# Reading a Binder Interface on a HIT Family Protein

Target, a HIT family protein from Bacillales (possibly one domain of it): MTSCVFCKIVEGSLPSEKIYEDEHVVAFMNIMPVTKGHVLLIPKNHRENIYDMTEEEASNLFAVAPKIANILKEEFNPAGMNLLQNNGSHADQSVFHFHLHFIPRFDETDGYSSNWNPKVEEFTQDRIKEIAVQIRNRFGQE

Starting binder, a 75-residue minibinder: SEEAEEEARDFLREFIEEYRDQLSEGDIERMREIIDSDPENIEDQVELAIQQKAEFEPDMREFYLRYRRWLRRRQ

Folding the sequences together gives this model.
């Protein structure tokens, strides 16, 4: 028995407006859209987020993502599009089944905005170089 | 159960009241449609509505977690 609402959509036990489906993934309409054409793309296997996705699953999912984005572009002629994928509750992940948002953008009345505040005083060039070394070392330079 | 289903609707009604100033008129209308239409799997439909707003509005996350705790207690 599953408690994941996205697994229920995959299985067909929870109704959804699916717009794409293949062996590996399904895409369906968000029922609380922030803009016209707000779509979710998810793997059929239950993977909580990016940390749990296999390379093959990620490849299968992202092979479909440009197809969906281009269809949305053609149908609605948005001014732009955000693709958003959140990992962890502190990063606003709400359902722990990997989902990629497609958010067509039109104007300042959109129900979505992205904001960030650069912290260049805290992250000096020397600090950035140190962090980069730490990251590179994790890729097996040890 | 009918009692659990009505509690789920009450959660969504409370969500609307608590966040009215942050919800668009269309958001509220959609949520009222869920409440009034008595859809199959109302508990799951309420979850979808709340979490899909909460993912874009950090203030709403604590409400979503309260709803998730309620759902788990009923299993």
């Amino acid at each position: 028995m599953t408690s994941c609402v996205f697994c229920k959509i995959v299985e067909g036990s929870l109704p959804s407006e699916k717009i794409y489906e293949d062996e590996h993934v399904v895409a369906f309409m968000n029922i609380m859209p922030v803009t016209k054409g707000h779509v979710l793309l998810i793997p059929k296997n239950h993977r909580e987020n990016i940390y749990d996705m296999t390379e093959e699953e990620a490849s299968n999912l992202f092979a479909v993502a440009p197809k969906i984005a281009n269809i949305l572009k053609e149908e609605f002629n948005p001014a732009g599009m955000n693709l958003l994928q959140n990992n962890g509750s502190h990063a606003d992940q709400s359902v722990f089944h990997f989902h990629l948002h497609f958010i067509p953008r039109f104007d300042e009345t959109d129900g979505y905005s992205s904001n960030w505040n650069p912290k260049v005083e805290e992250f000096t060039q020397d600090r950035i170089k140190e962090i980069a070394v730490q990251i590179r070392n994790r890729f097996g330079q040890e | 159960s009918e009692e659990a289903e009505e509690e789920a609707r009450d959660f969504l009604r409370e969500f609307i009241e608590e966040y009215r100033d942050q919800l668009s008129e269309g958001d509220i209308e959609r949520m009222r449609e869920i409440i009034d239409s008595d859809p199959e799997n109302i508990e799951d439909q309420v979850e979808l509505a709340i979490q899909q707003k909460a993912e874009f509005e950090p203030d709403m996350r604590e409400f979503y977690l309260r709803y998730r705790r309620w759902l788990r207690r009923r299993q």

The HIT family takes its name from a histidine triad motif, and two of the histidines in that stretch of the target, H99 and H101, lie at this site. Around them are three kinds of surface. One is greasy: V5, F6, I9, L14, I31, M32 and V34. One is a polar loop running through S89, D92, Q93 and S94. The third is a positive charge, K8.

The binder meets this surface with helices 2, 3 and 4. Helix 3 supplies most of the contacts, helix 2 leans on target M32, and helix 4 reaches the polar loop. All structures and binding changes here are computed by a model; none has been measured.

Each variant below is compared with the baseline, meaning the best design so far. Try to guess each outcome from the first lines before reading on.

## 1. Variant E55D

E55 sits on helix 3 of the binder. Its side chain hydrogen-bonds to target N86, S94 and H99, and it also packs against H99. The change keeps the negative charge but shortens the side chain.

If E55D were made, binding of this binder to the target would probably be compromised. The baseline stays as it was. D55 is still modelled with hydrogen bonds to S94, H99 and H101, while its backbone bonds to N86 and its packing moves from H99 to H101. The contacts alone do not explain the loss; the shorter reach may suit this pocket less well.

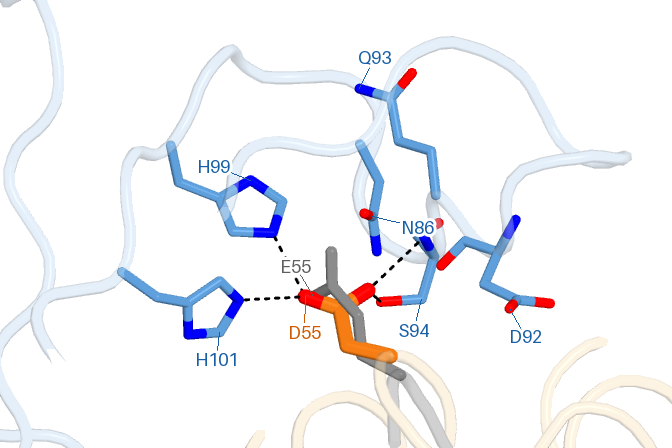
E55D, with the old side chain in gray, the new one in orange and target residues N86, D92, Q93, S94, H99 and H101 in blue. Only one of the repeated predictions is pictured each time, with dashes for its possible hydrogen bonds; the text goes by what most predictions agree on, which may be fewer bonds.

## 2. Variant D27Q and L48M

D27, on helix 2, rests against target M32. L48, on helix 3, is buried among V5, F6, I9, L14 and I31. One change removes a charge; the other swaps one hydrophobic side chain for a more flexible one.

The binder is changed by D27Q and L48M together, and what follows for predicted binding is a severe impairment. The baseline is kept. The model no longer places the binder with confidence, so there are no new contacts to interpret. Either change, or both, could be responsible.

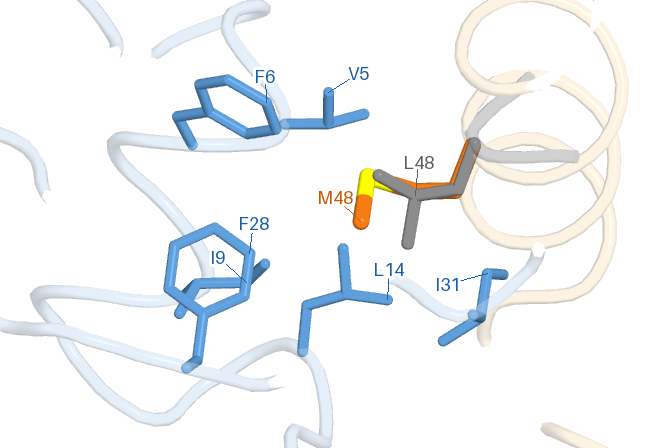
L48M, shown with target residues V5, F6, I9, L14, F28 and I31.

## 3. Variant E47T and F56W

Both residues are on helix 3. E47 lies against target V5. F56 fills a space lined by V34, H38, L84, H101, I103 and Y112. The changes take a charge away at 47 and enlarge the aromatic ring at 56.

Versus the baseline, the E47T and F56W variant is probably much the weaker binder, and it is not carried forward. Again the model finds no placement it trusts. Tryptophan may be too large for the space F56 occupies, but the pair cannot show which change matters.

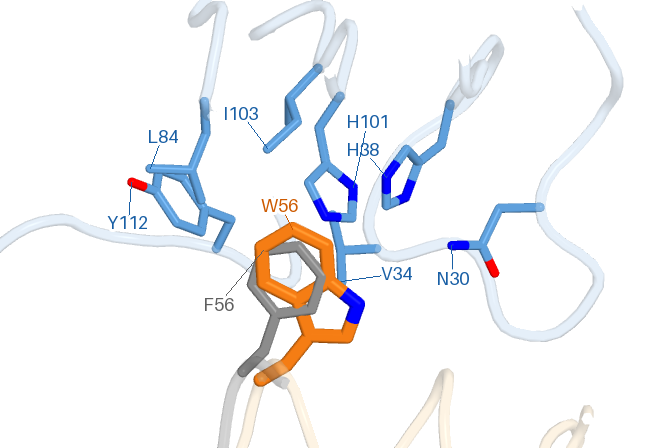
F56W, shown with target residues N30, V34, H38, L84, H101, I103 and Y112.

## 4. Variant R30P and Q52N

R30, on helix 2, packs against target M32 and hydrogen-bonds to the backbone of I31. Q52, on helix 3, packs against N30 and M32 and hydrogen-bonds to the backbone of I31 and M32.

Two changes are made to the binder: R30P and Q52N. The predicted outcome for binding is a steep decline, so the baseline stands. The binding pose is lost from the model. Proline disrupts helices, which may be enough to cause this, though the shorter N52 could contribute.

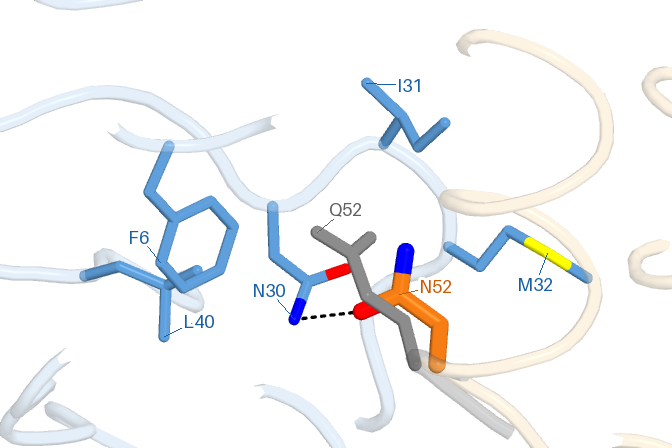
Q52N, shown with target residues F6, N30, I31, M32 and L40.

## 5. Variant N41H

N41, at helix 3, touches target L14. Histidine is larger and brings an aromatic ring that can still hydrogen-bond.

The N41H change is predicted to be neutral for binding, and the baseline does not move. H41 gains a hydrogen bond to the backbone of S13 and packs against both L14 and P15. Elsewhere, E55 picks up packing on S94 while Y64 loses its own. These gains and losses may roughly cancel.

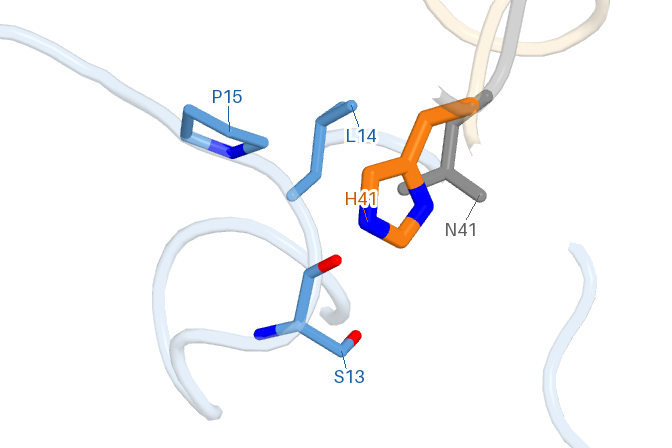
N41H, shown with target residues S13, L14 and P15.

## 6. Variant N41T and L65E

The first change returns to N41 and its contact with target L14. The second is on helix 4, where L65 has no steady contact with the target. Threonine is small and partly hydrophobic; glutamate replaces a greasy side chain with a charged one.

If N41T and L65E were made together, binding would probably be improved. This variant becomes the baseline. T41 still packs against L14, and E65 touches nothing on the target steadily. The contacts do not explain the gain, and it cannot be assigned to either change.

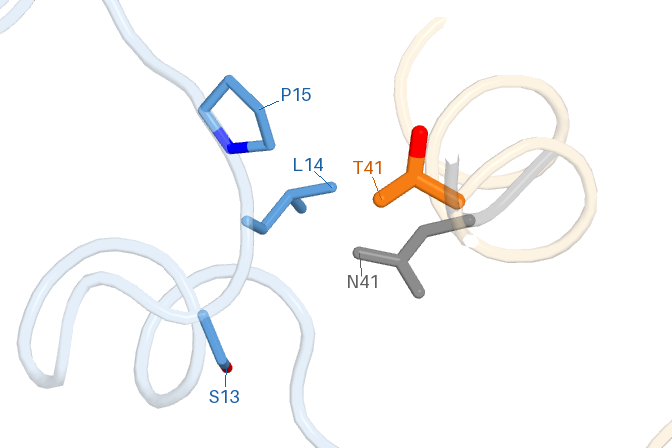
N41T, shown with target residues S13, L14 and P15.

## 7. Variant D27G

D27 packs against target M32 from helix 2. Glycine removes the side chain altogether.

The binder is changed by D27G, and the predicted consequence for binding is a large impairment. The baseline remains. G27 only grazes M32, and contacts fade elsewhere: D44 with V5, L48 with L14, and Y64 with S94. Glycine also makes helices more flexible, so helix 2 may hold its position less well.

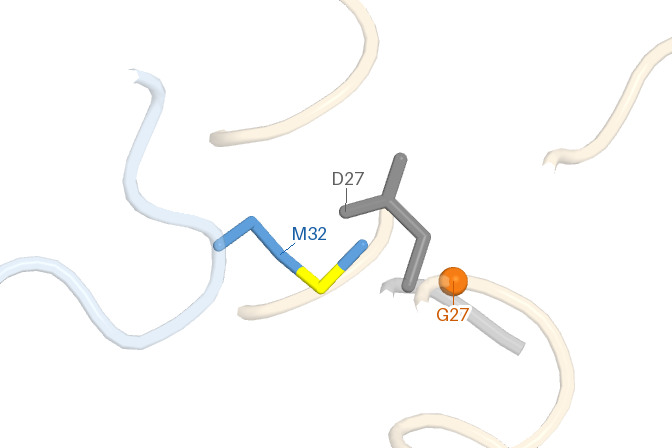
D27G, shown with target residue M32.

## 8. Variant D27T

This is the same position and the same contact with target M32. Threonine restores a side chain, but not a charge.

Versus the baseline, the D27T variant is probably far the weaker binder, and it is set aside. The model offers no reliable pose. Threonine and glycine both lack aspartate's charge, which may matter here, although packing on M32 does not show how.

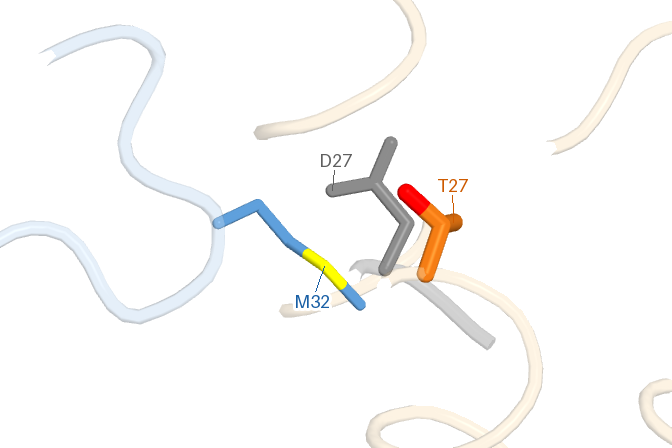
D27T, shown with target residue M32.

## 9. Variant F56Y

F56 still packs against target V34, H38, L84, H101, I103 and Y112. Tyrosine keeps the ring and adds a hydroxyl.

A change is made to the binder: F56Y. The predicted outcome for binding is a decline, and the baseline is unchanged. Y56 hydrogen-bonds to N30 and packs on M32, V34 and H38, giving up its deeper neighbors. Q52 gains a hydrogen bond to N30, but L48 loses V5, I9 and L14. The lost packing may outweigh the new hydrogen bonds.

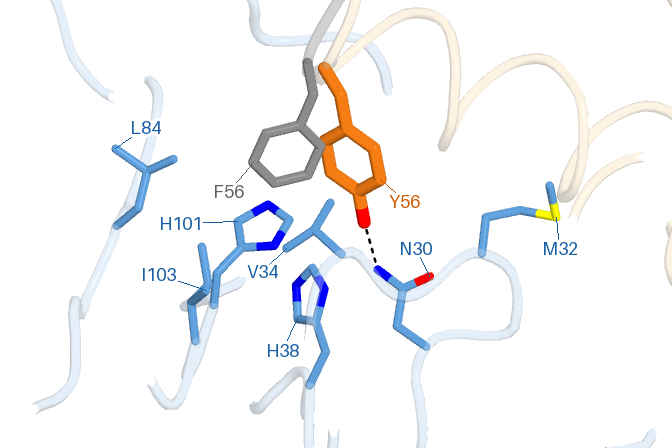
F56Y, shown with target residues N30, M32, V34, H38, L84, H101 and I103.

## 10. Variant R30W and Q45I

In the current baseline, R30 packs against target M32, and Q45 on helix 3 just brushes L14 and I31. Both changes replace a polar side chain with a hydrophobic one.

The R30W and Q45I change is predicted to hurt binding badly, so the baseline holds. No trustworthy pose remains. Tryptophan's bulk may not fit beside M32, but Q45I came with it and the two effects cannot be separated.

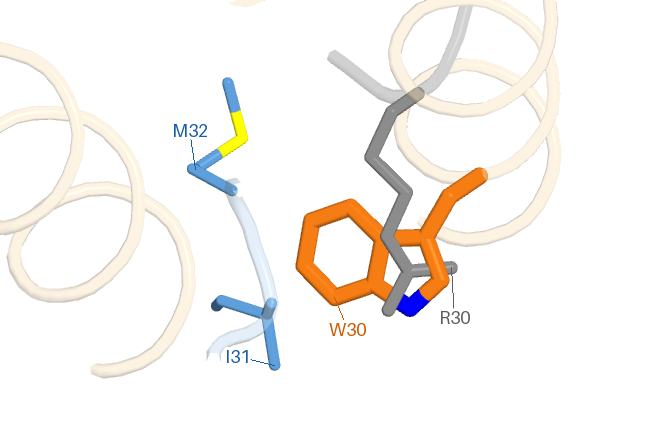
R30W, shown with target residues I31 and M32.

## 11. Variant R30H

R30 again starts out packed on target M32. Histidine is shorter than arginine and less strongly basic.

If R30H were made, binding would probably be compromised. The baseline is retained. H30 makes only fleeting contact with I31 and M32, and L48 loses its packing on V5, I9 and L14. The shorter side chain may simply cover M32 less well.

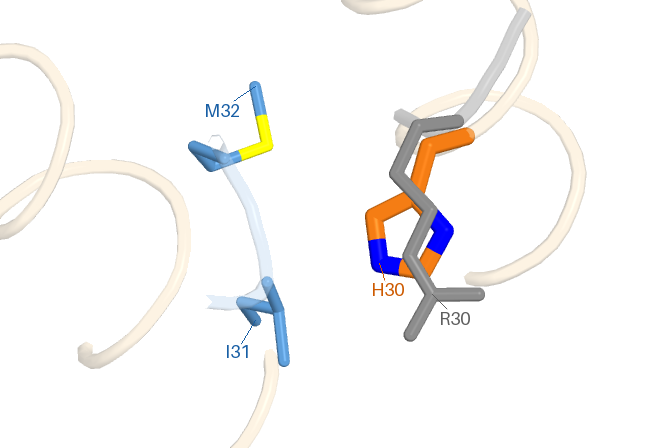
R30H, shown with target residues I31 and M32.

## 12. Variant Y64L

Y64, on helix 4, packs against target S94 and hydrogen-bonds to its backbone. Leucine cannot make that hydrogen bond with its side chain.

The binder is changed by Y64L, and what follows for predicted binding is an enhancement. This variant becomes the baseline. L64 hardly meets S94, but R68, further along helix 4, now hydrogen-bonds to the S94 backbone. L48 loses packing on V5 and L14. The gain may come from R68 taking over the tyrosine's role.

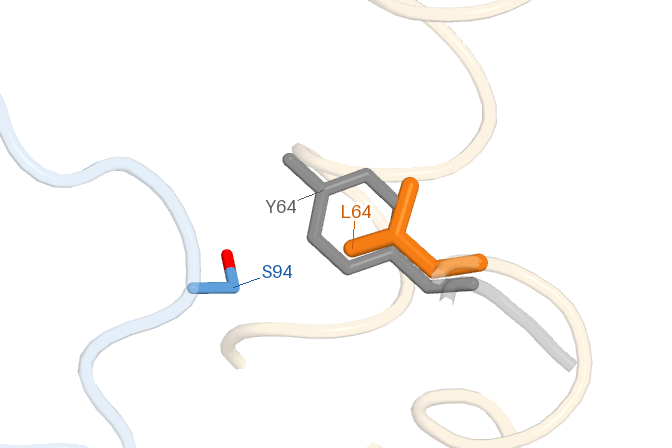
Y64L, shown with target residue S94.

## 13. Variant Q45M and E55I

Q45 packs against target L14. E55 hydrogen-bonds to N86, S94, H99 and H101, and packs on H99. Both changes replace polar side chains with hydrophobic ones.

Versus the baseline, the Q45M and E55I variant is probably a much weaker binder, and it goes no further. The model has no confident placement for it. Isoleucine's side chain cannot hydrogen-bond, a likely handicap among these polar residues, but Q45M may also play a part.

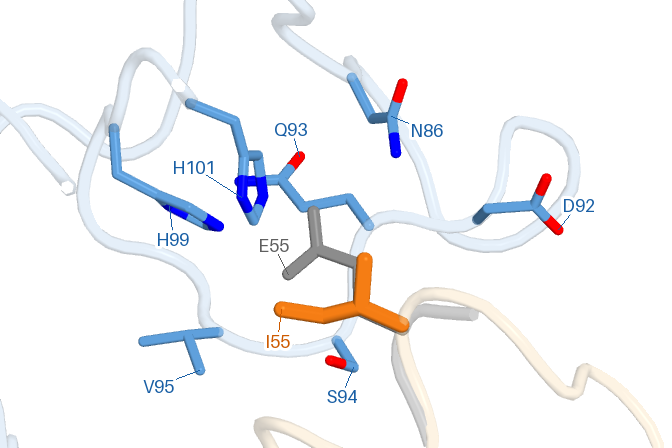
E55I, shown with target residues N86, D92, Q93, S94, V95, H99 and H101.

## 14. Variant R68Y

R68 hydrogen-bonds to the backbone of target S94. Tyrosine is aromatic and uncharged, though it can still hydrogen-bond.

A change is made to the binder: R68Y. The predicted outcome for binding is a decline, and the baseline stays in place. Y68 only skims S94 and the hydrogen bond is gone. D44 also loses packing on V5, and K53 on M32. Losing the R68 hydrogen bond is the likeliest reason.

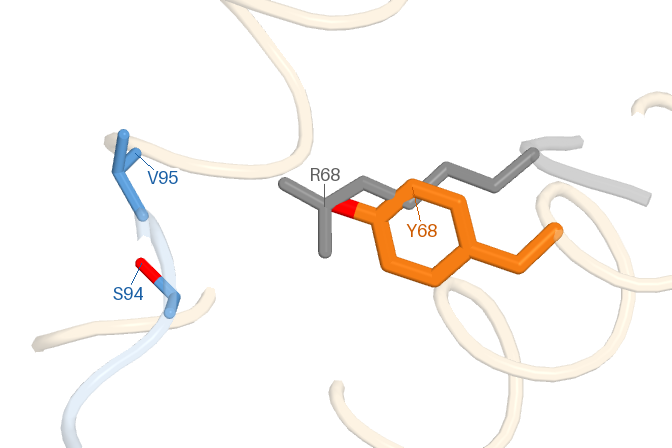
R68Y, shown with target residues S94 and V95.

## 15. Variant Q52M

Q52 packs against target N30 and M32 and hydrogen-bonds to the backbone of I31 and M32. Methionine is similar in length but hydrophobic.

The Q52M change is predicted to help binding, and it becomes part of the baseline. M52 gives up both hydrogen bonds, keeps N30 and M32, and adds F6. A hydrophobic side chain probably suits this greasy patch better.

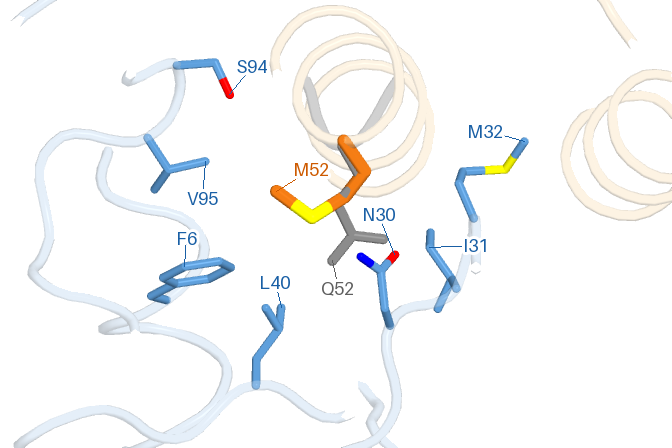
Q52M, shown with target residues F6, N30, I31, M32, L40, S94 and V95.

## 16. Variant Q51A and F56Q

Both residues are on helix 3. Q51 packs against target V95, and its backbone hydrogen-bonds to S94. F56 has the same greasy surroundings as before. One change trims a side chain; the other replaces an aromatic ring with a polar amide.

If Q51A and F56Q were made together, binding would probably be improved. The variant becomes the baseline. A51 packs on S94, while Q56 packs on V34 and hydrogen-bonds to the backbone of M32. E55 loses its bond to N86 but gains packing on Q93 and S94 and a hydrogen bond to the V95 backbone. Better placement of E55 may contribute; the pair does not show which change is responsible.

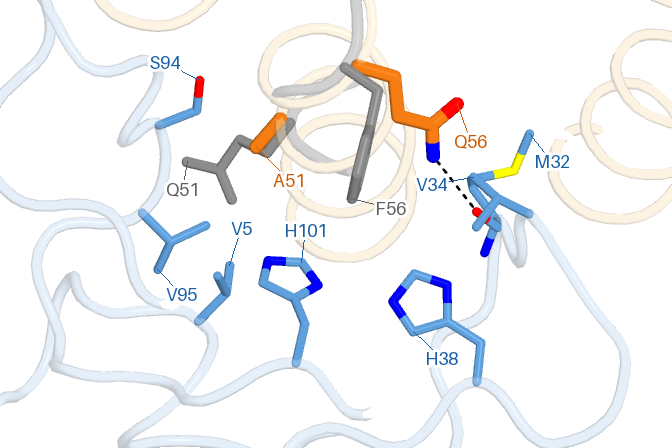
F56Q and Q51A, shown with target residues V5, M32, V34, H38, S94, V95 and H101.

## The final design

The last baseline is the best design overall, and it is predicted to bind far more strongly than the starting one. It carries N41T, Q51A, Q52M, F56Q, Y64L and L65E.

Final binder: SEEAEEEARDFLREFIEEYRDQLSEGDIERMREIIDSDPETIEDQVELAIAMKAEQEPDMREFLERYRRWLRRRQ

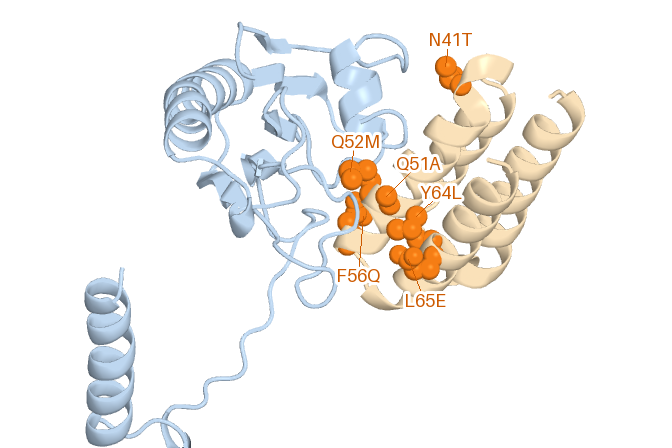
The whole final complex, with the target in pale blue, the binder in pale orange and the side chains that differ from the start as orange spheres.

## What this target wants from a binder

The predictions favor a glutamate at 55, facing the target's S94, H99 and H101. Aspartate there is predicted to be worse, and isoleucine fails in company with Q45M.

On helix 2, they favor keeping D27 and R30 beside M32. Glycine and threonine at 27 are each heavily penalized, and glutamine fails alongside L48M. At 30, histidine is worse, while proline and tryptophan fail only as parts of pairs.

Position 52 favors a long hydrophobic side chain against M32: methionine is the one change there tested alone, and it helps. Position 68 favors arginine, which reaches the S94 backbone once leucine replaces tyrosine at 64.

Position 56 is less settled. Tyrosine is worse and tryptophan fails in a pair, yet glutamine is accepted together with Q51A, so a larger or hydroxylated ring looks like the thing to avoid. Position 41 is tolerant: histidine is neutral, and threonine is part of a successful pair.

Some contacts remain untested. D44 forms a salt bridge with K8, and in the final model R61 forms one with D92; matching those charges is sensible, but no variant probes them. L48, E47 and Q45 change only in failed pairs, so their own preferences stay open.